Reading a nanobody interface on a Burkholderia spike base protein

How does a binder hold a patch that is greasy in one place and charged in another? That is the problem posed by this target, a spike base protein of the RCAP_Rcc01079 family from Burkholderia. Its exposed strands offer oily side chains such as valine, isoleucine and leucine. Close by are a tyrosine ring, a proline, an acidic glutamate and a basic arginine. Oily surface rewards snug, water-excluding contact, while charged groups want a partner of opposite charge and pay a price if buried without one.

The binder is a nanobody, a single antibody domain that reaches its target mainly through three loops, CDR1, CDR2 and CDR3, carried on a framework. Residues are numbered straight along each chain as shown, not by an antibody scheme. Structures and outcomes alike are computed: the binding labels come from scoring the interfaces of predicted models, not from experiments.

Target sequence: MANHAQAVTPSNSTPLPATAYLSFTNSGTQVLVIDTVGGETNVSITLPSGMYPIRATKVYAASTVTNIVAYWD

Starting nanobody: EVQLVESGGGLVRAGGSLRLSCAASLRTSGDGILYVGWFRQDPGKEREFVAAIFSSNGDTSYPDSVKGRFTISKDNARNAVYLQMNNLKPEDTAVYYCAVVELDRTRRVAFVYWGQGTQVTVSS

Predicted complex (target, then binder):
């Protein structure tokens, strides 16, 4: 289990507190826009319904996913 | 475009083991893969996360229900991902799907690709 968890409000200006796993569950098709841990920026991911543990350093305001929780050590 | 083929499912008694394989299509190098995961689904329910491996550093993640029993691993040379399932329980009975999140060639968009699924049945 991770030592820290925080609810995420997508932001174009504020990165996540640390490199973190993202957990979220949404119905329908949603978009997640992130900076990857590999260094890609502003990457758009279209996600059908389900749960996706995705790792990121930033979540942008263009994201439509909700109820995002970031976890890190 | 990535196409995924799962294999290794079957019928096994409780306490037994199975190893699932997920082989990727020959159409891509795989260097854009952000993560590979395994999910499972009972009829009429949402797919449940089971295991993930993240390509950036090889970290793995599991829910508590399988932690210590299931292990995800990858073979980059074969573009394959495996799920070793030990100490199987009847509650593990489901269709198991692999999923890949991969960047497109522009590296600005990522897509989620799903396999067709493989049945795992654990008898008590």
């Amino acid at each position: 289990m991770a030592n820290h968890a925080q609810a995420v409000t997508p932001s174009n200006s504020t990165p996540l507190p640390a490199t973190a796993y993202l957990s979220f569950t949404n119905s329908g098709t949603q978009v997640l826009v992130i900076d990857t841990v590999g260094g890609e920026t502003n990457v758009s991911i279209t996600l059908p319904s389900g749960m996706y543990p995705i790792r990121a350093t930033k979540v942008y305001a263009a994201s439509t996913v909700t109820n995002i929780v970031a976890y890190w050590d | 475009e990535v196409q995924l083929v799962e294999s290794g499912g079957g019928l096994v008694r409780a306490g037994g083991s199975l190893r699932l394989s997920c082989a990727a299509s020959l159409r891509t190098s795989g260097d854009g893969i952000l993560y590979v995961g395994w999910f499972r689904q009972d009829p009429g329910k949402e797919r449940e996360f089971v295991a993930a491996i993240f390509s950036s550093n090889g970290d793995t993640s599991y829910p508590d229900s399988v932690k210590g029993r299931f292990t995800i691993s990858k073979d980059n040379a074969r573009n394959a991902v495996y799920l070793q399932m030990n100490n199987l329980k009847p509650e593990d009975t489901a269709v198991y799907y692999c999923a890949v999140v991969e960047l497109d060639r522009t590296r600005r968009v990522a897509f989620v690709y799903w396999g067709q699924g493989t049945q795992v049945t654990v008898s008590s």

Each round applies one or more swaps to the working design, the best version so far. The starting nanobody has no predicted placement on the target that can be trusted, so the first rounds must be read from side-chain chemistry alone.

Problem: The first round changes four CDR3 residues together: L103W + V109H + A110Y + V112W. Three of the newcomers are large aromatic residues, and the fourth, histidine, is more polar than valine. What happens to binding?

Solution: The four-way swap is predicted to destabilize the complex, so the starting nanobody remains the working design. Neither version has a dependable pose, so no contact can be blamed. Crowding from so much added bulk is a possible reason, but the four effects can't be separated.

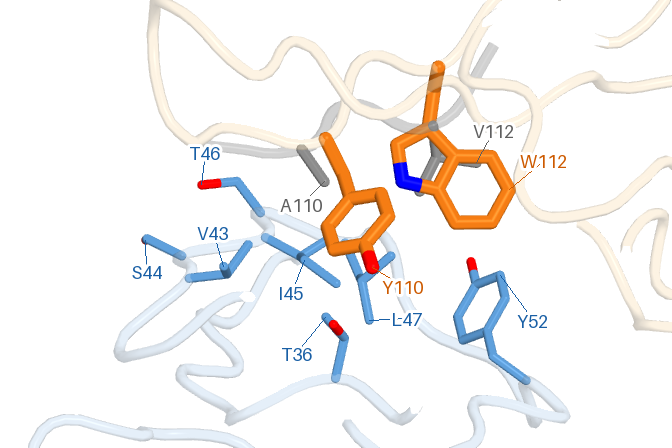
Close-up of A110Y and V112W, with the old side chains gray, the new ones orange and the target's Thr36, Val43, Ser44, Ile45, Thr46, Leu47 and Tyr52 blue. Throughout, dashed lines are the polar contacts of just the one model drawn; the description keeps to bonds found in a majority of the models.

Problem: In CDR2, F54L replaces an aromatic ring with a smaller, branched oily side chain. Does position 54 need the ring?

Solution: F54L ranks lower, and Phe54 stays. Both side chains are oily, so the loss of aromatic character or size is the likelier cause. Without a reliable pose, that remains an inference.

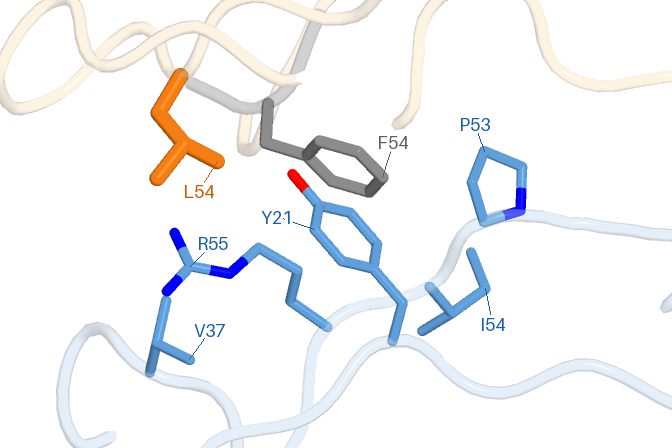
Close-up of F54L with the target's Tyr21, Val37, Pro53, Ile54 and Arg55.

Problem: F54Y keeps the ring at the same CDR2 position and adds a polar hydroxyl group. Is that better, worse or neutral?

Solution: Computed binding is essentially unchanged, and the working design keeps Phe54. The result suggests that the site tolerates the hydroxyl as long as the ring is there, though again no trustworthy contacts are available to confirm it.

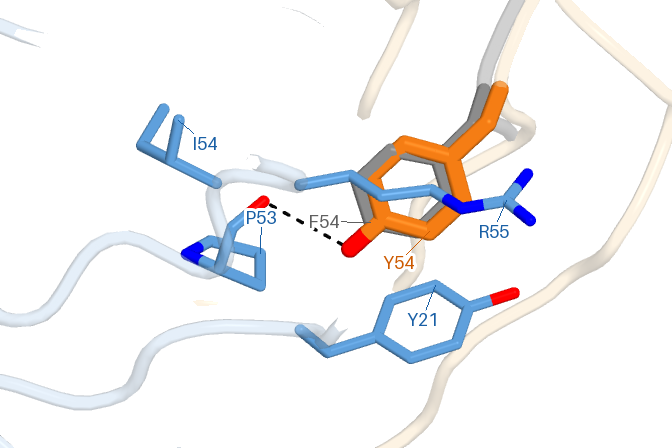
Close-up of F54Y with the target's Tyr21, Pro53, Ile54 and Arg55.

Problem: V101L, in CDR3, exchanges one oily side chain for a slightly longer one. Can so small a change matter?

Solution: Predicted affinity increases, and Leu101 joins the working design. A contact can now be read: Leu101 rests against the target's Ile45. The extra length probably helps one oily side chain cover another, although there is no reliable earlier pose for comparison.

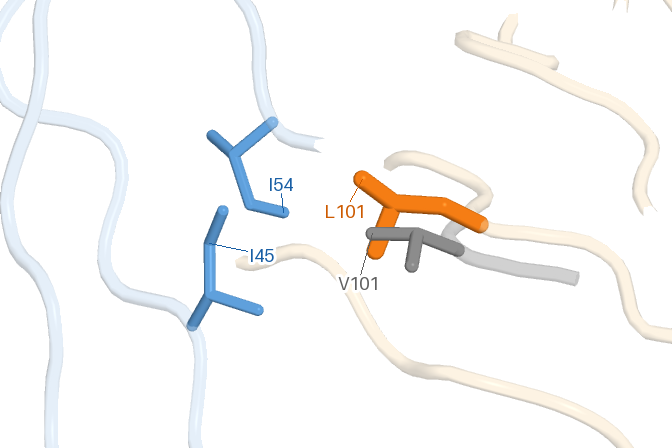
Close-up of V101L with the target's Ile45 and Ile54.

Problem: F54Y returns, now on the Leu101 background and paired with a second CDR2 swap: F54Y + D59T. Threonine is polar like aspartate but carries no charge. How does the pair fare?

Solution: The pair is expected to hurt, and both swaps are dropped. Phe54 lies against the target's Tyr21, Pro53 and Arg55. Tyr54 keeps Tyr21 and Arg55 but exchanges its packing on Pro53 for a hydrogen bond to that residue's backbone. Residue 59 only grazes Tyr21 and Arg55 either way. Elsewhere, the binder's Glu46 gains a hydrogen bond to the backbone of the target's Gly50, while Ala52 loses Pro53. Reduced cover over Pro53 may explain the drop, but the two swaps can't be told apart.

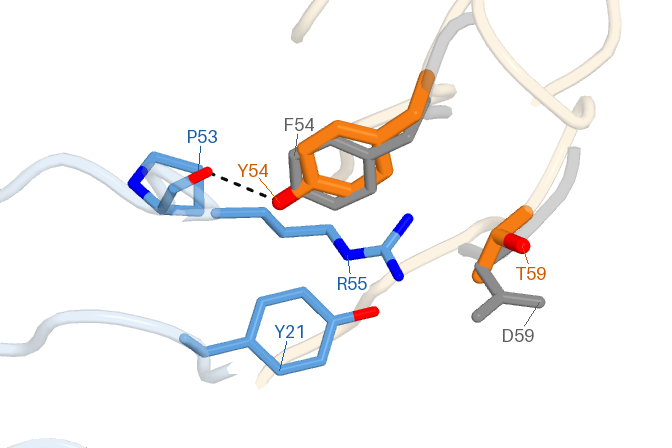
Close-up of F54Y and D59T with the target's Tyr21, Pro53 and Arg55.

Problem: L34P puts a rigid proline in place of a flexible leucine in CDR1. Will the loop accept it?

Solution: L34P ranks lower, and Leu34 is retained. Leu34 packs against the target's Thr36; with Pro34 the model no longer gives a dependable pose. Proline restricts the backbone, so a disturbed CDR1 is a reasonable inference.

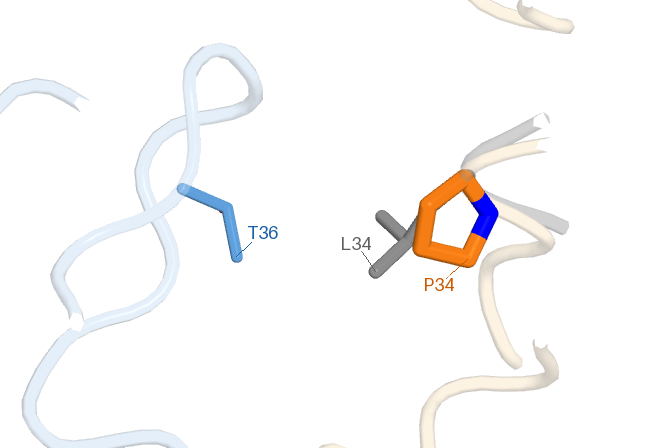
Close-up of L34P with the target's Thr36.

Problem: F54Y appears once more, this time with a CDR3 partner: F54Y + V112L. Leucine is a little larger than valine. Does the new company change the verdict?

Solution: Computed binding goes up by a large margin, and both swaps enter the working design. Tyr54 keeps the contacts of Phe54 with Tyr21, Pro53 and Arg55, and adds a hydrogen bond to the backbone of Pro53. Val112 merely brushes the target's Leu47, whereas Leu112 sits firmly against Tyr52. Ser56 also gains contact with Val37. Better oily cover at Tyr52 probably contributes, but the gain belongs to the pair: F54Y alone made no difference in the starting nanobody.

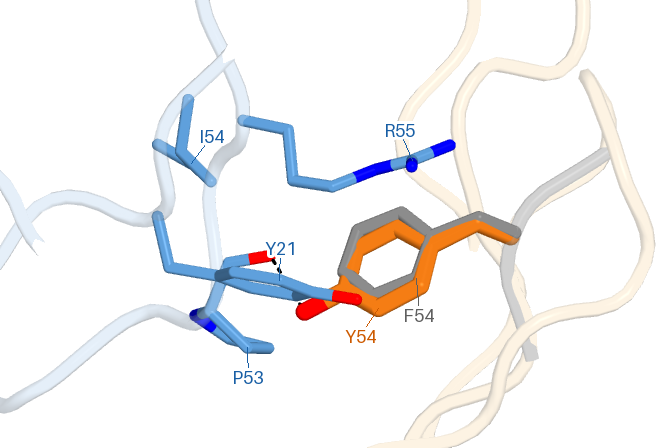
Close-up of F54Y with the target's Tyr21, Pro53, Ile54 and Arg55.

Problem: S61N + R107N changes one residue in CDR2 and one in CDR3. The second swap removes a positive charge. What does that cost?

Solution: The double swap is predicted to destabilize the complex, and neither change is kept. Arg107 forms a salt bridge with the target's Glu40; Asn107 still touches Glu40 but can't pair with its charge. Asn61 adds only a faint touch on Pro53 to the one on Tyr21. Leu101 gains Ile54, but Glu46 loses its hydrogen bond to Ser49 and Ala52 loses Pro53. The missing charge pair is a likely contributor, though S61N can't be excluded.

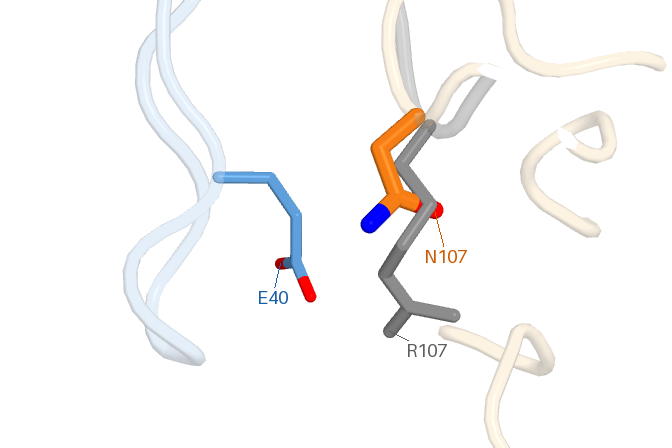
Close-up of R107N with the target's Glu40.

Problem: Four swaps arrive together: Y35N in CDR1, with A52I, S56D and T60K in CDR2. They bring a smaller polar group, a larger oily one, a negative charge and a positive charge. What is the net effect?

Solution: The set is predicted to stabilize the complex, and all four swaps are carried forward. Tyr35 packs on the target's Pro53, while Asn35 hydrogen-bonds to its backbone. Ile52 keeps Ala52's contact with Pro53. Asp56 turns a hydrogen bond with Arg55 into a salt bridge and still packs on Val37. Lys60, like Thr60, has no steady contact. Tyr54 reaches Ile54, and Asn57 and Asp59 engage Tyr21. There are losses too: Leu34 from Thr36, Glu46 from Ser49, and Tyr54's hydrogen bond to Pro53. Opposite charges meeting at Arg55 probably help, but no single swap earns the credit.

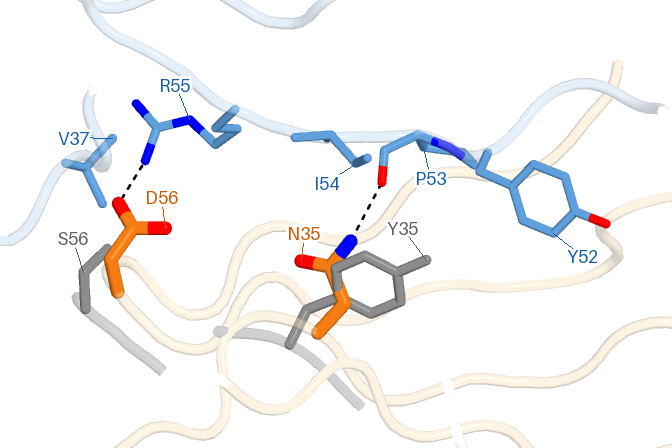
Close-up of S56D and Y35N with the target's Val37, Tyr52, Pro53, Ile54 and Arg55.

Problem: I52L + Y54S + D59N in CDR2 joins L112F in CDR3. One ring disappears at position 54 while another appears at 112. Do they balance?

Solution: This combination ranks far lower, and the working design stands. Tyr54 covers Tyr21, Pro53, Ile54 and Arg55; Ser54 has only a hydrogen bond to Tyr21. Asn59 barely meets Tyr21, where Asp59 both packs and hydrogen-bonds. Leu52 still lies on Pro53, and Phe112 exchanges Pro48 for Leu47 while keeping Tyr52. Arg107 takes over the Glu40 salt bridge from Arg105. Losing the large ring at 54 is the most plausible burden, but the swaps come as a group.

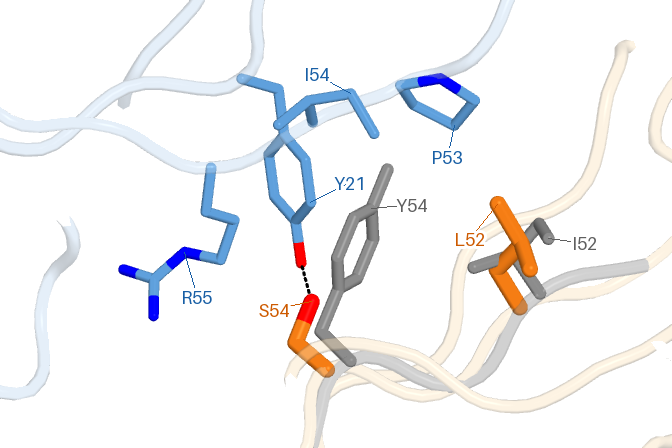
Close-up of Y54S and I52L with the target's Tyr21, Pro53, Ile54 and Arg55.

Problem: L34Q + D59L + L103W + A110I touches all three loops. It makes position 34 polar, position 59 oily, and positions 103 and 110 bulkier. Can the interface absorb this?

Solution: Predicted affinity decreases sharply, and all four are rejected. In the working design, Leu34 lightly touches Thr36, Asp59 packs on and hydrogen-bonds to Tyr21, Leu103 packs on Glu40 and Val43, and Ala110 packs on Ile45 while its backbone pairs with that of Ser44. No dependable pose survives the swaps. Added bulk and the loss of Asp59's polar group are possible reasons, with no way to rank them.

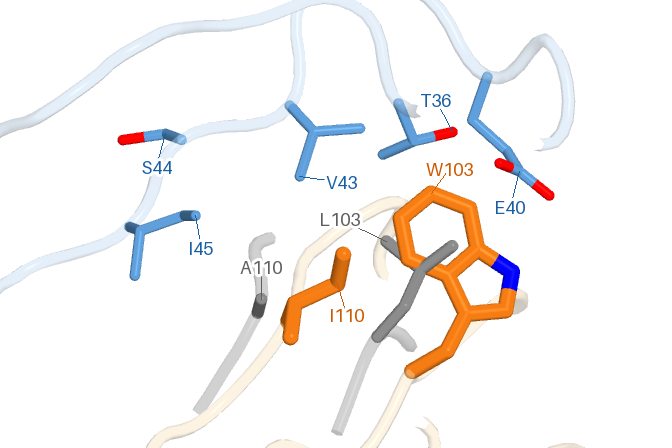
Close-up of A110I and L103W, laid onto the earlier design's pose, with the target's Thr36, Glu40, Val43, Ser44 and Ile45.

Problem: V36M lengthens an oily side chain in CDR1. Does it matter?

Solution: V36M is predicted to leave binding about where it was, and Val36 stays. Neither residue makes a steady contact with the target, which fits the flat result.

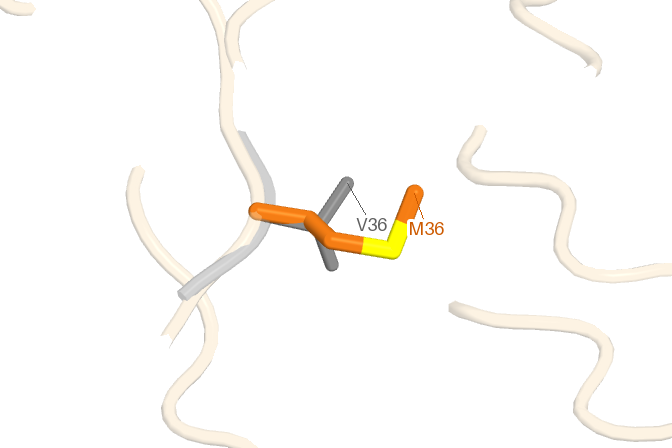
Close-up of V36M, where no target residue is close enough to be drawn.

Problem: D56T in CDR2 and R108A in CDR3 each remove a charge. What does D56T + R108A do?

Solution: The pair is expected to hurt badly, and both charged residues remain. Asp56 has a salt bridge with the target's Arg55 and packs on Val37; Thr56 retains only a hydrogen bond to Arg55. Arg108 hydrogen-bonds to Thr41, including its backbone, and Ala108 loses both links while keeping the backbone pairing with Ser44. Lost polar and charged contacts probably explain the fall, but the two shares are unknown.

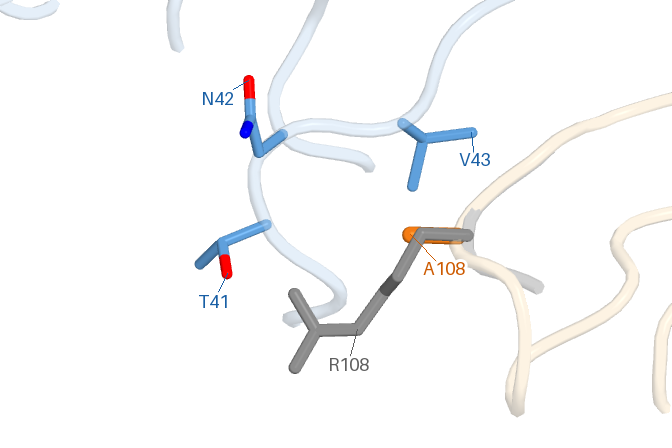
Close-up of R108A with the target's Thr41, Asn42 and Val43.

Problem: Y54L, a single CDR2 swap, exchanges the tyrosine ring for leucine. Can an oily side chain without a ring do the job now?

Solution: Computed binding falls steeply, so Tyr54 stays. Leu54 touches only Arg55, giving up Tyr21, Pro53 and Ile54. Nearby, Asn57 loses its hydrogen bond to Tyr21 and Asp59 its packing there. With one swap in play, the cause lies at position 54, and the large aromatic ring is probably what is missed.

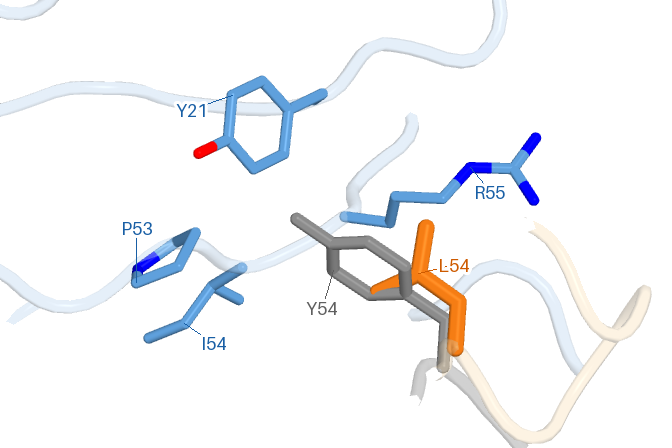
Close-up of Y54L with the target's Tyr21, Pro53, Ile54 and Arg55.

Problem: E102R reverses a charge in CDR3, from negative to positive. Which sign is favored?

Solution: E102R ranks higher, and Arg102 enters the working design. Neither Glu102 nor Arg102 has a steady contact with the target, so the contacts don't explain the gain. A longer-range effect of charge is possible but unproven.

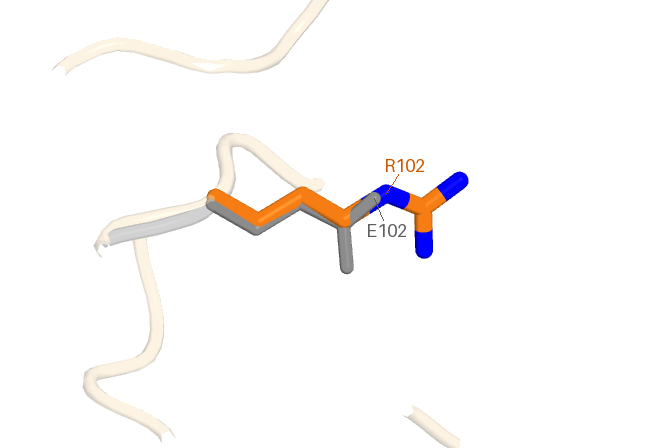
Close-up of E102R, where no target residue is close enough to be drawn.

Problem: I52M + N57D in CDR2 is combined with R108L + V109T in CDR3. Some new contacts seem possible, but do they pay?

Solution: The group is predicted to destabilize the complex severely, and none of it is kept. Met52 still packs on Pro53. Asp57 trades a hydrogen bond with Tyr21 for a salt bridge with Arg55, which Asp59 also forms as it leaves Tyr21. Leu108 gains Val43 and keeps its backbone pairing with Ser44; Thr109 loses a faint touch on Val43. Ala110 and Phe111 gain contacts with Thr46. More contacts do not mean a better rank here. Weaker engagement of Tyr21 may be part of the reason.

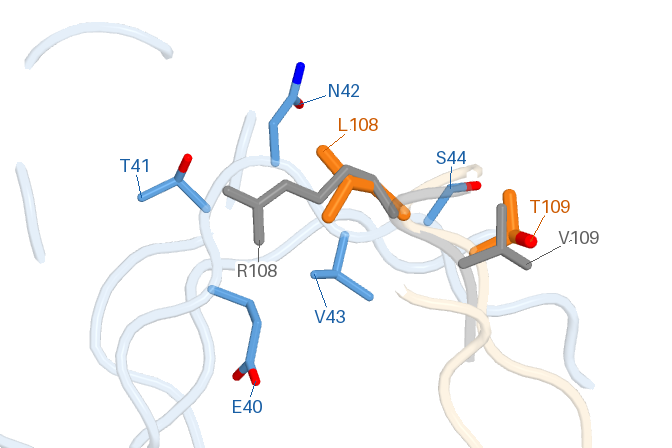
Close-up of R108L and V109T with the target's Glu40, Thr41, Asn42, Val43 and Ser44.

Problem: R108G strips position 108 in CDR3 of its long, charged side chain. Does the backbone suffice?

Solution: R108G ranks lower, and Arg108 remains. The backbone hydrogen bond with Ser44 is present before and after, so the listed contacts don't explain the decline. They show only that keeping this bond is not enough.

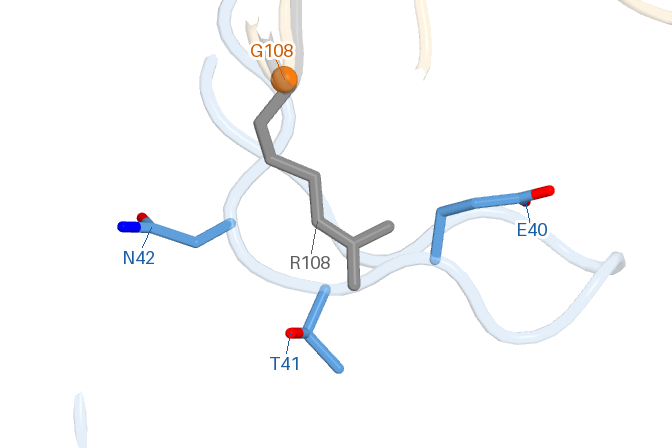
Close-up of R108G with the target's Glu40, Thr41 and Asn42.

Problem: A110E places a longer, negatively charged side chain at a small CDR3 position. Is there room for it?

Solution: Predicted affinity decreases by a wide margin, and Ala110 stays. Ala110 packs on the target's Ile45 and pairs backbone to backbone with Ser44; with Glu110 no reliable pose remains. Extra size and a charge beside oily Ile45 are both likely objections.

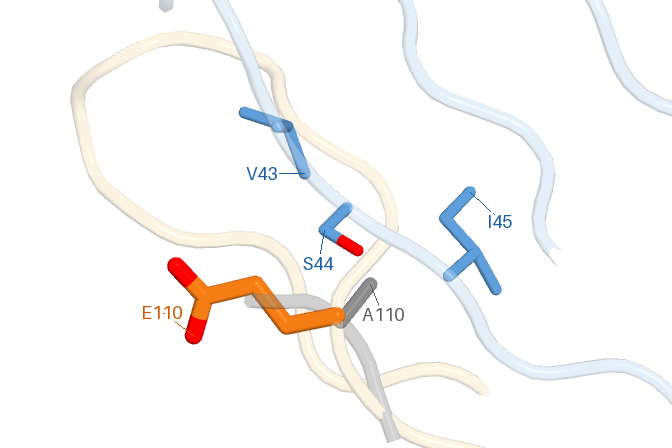
Close-up of A110E, laid onto the earlier design's pose, with the target's Val43, Ser44 and Ile45.

Problem: N57W exchanges a compact polar residue in CDR2 for the largest aromatic one. Does another ring help?

Solution: N57W is expected to hurt greatly, and Asn57 is retained. Its hydrogen bond to Tyr21 vanishes, and Trp57 only skims Arg55. Asp59 gains a salt bridge with Arg55 but loses its packing on Tyr21. The bulky, less polar side chain probably doesn't suit a spot where a small polar group serves.

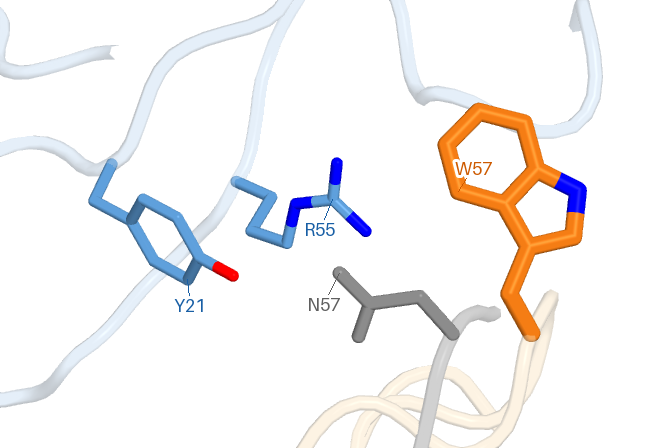
Close-up of N57W with the target's Tyr21 and Arg55.

The rounds end here. The overall best is the version completed by E102R, and it ranks far above the starting nanobody. It carries Y35N, A52I, F54Y, S56D, T60K, V101L, E102R and V112L.

Final nanobody: EVQLVESGGGLVRAGGSLRLSCAASLRTSGDGILNVGWFRQDPGKEREFVAIIYSDNGDKSYPDSVKGRFTISKDNARNAVYLQMNNLKPEDTAVYYCAVLRLDRTRRVAFLYWGQGTQVTVSS

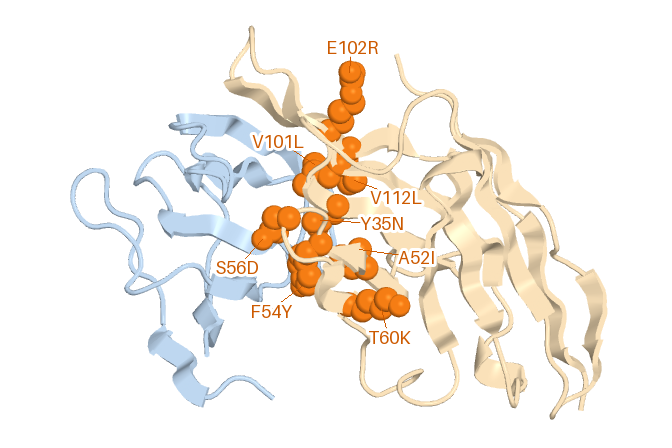
The whole final complex, with the target pale blue, the binder pale orange and the side chains that differ from the start shown as orange spheres.

What does this target want from a binder? The predictions favor a large aromatic ring at position 54, covering the target's Tyr21, Pro53, Ile54 and Arg55. Leucine loses there twice on its own, while phenylalanine and tyrosine rank alike in the one direct comparison. Beside it, a compact polar Asn57 suits Tyr21, and tryptophan doesn't. Asp59 also serves Tyr21, though its replacements were tried only in groups.

Charges should be matched. Asp56 faces the target's Arg55, and an arginine in CDR3, Arg105 in the final model, faces Glu40. The evidence for both comes from combined swaps. Arg108 is worth keeping, and Arg102 is favored over glutamate for reasons the contacts don't reveal.

The oily strands prefer fitted side chains: Leu101 on Ile45 and Ile54, Leu103 on Val43, and Leu112 on Tyr52. Only the first is supported by a swap made alone. Ala110 should stay small and uncharged, so that its neighborhood can pack on Ile45 and pair with Ser44. In CDR1, Leu34 is preferred to proline, while position 36 accepts valine or methionine equally.

What the predictions advise against is extra bulk or charge at position 110, loss of the ring at 54, and trading Tyr21 contacts for new ones at Arg55.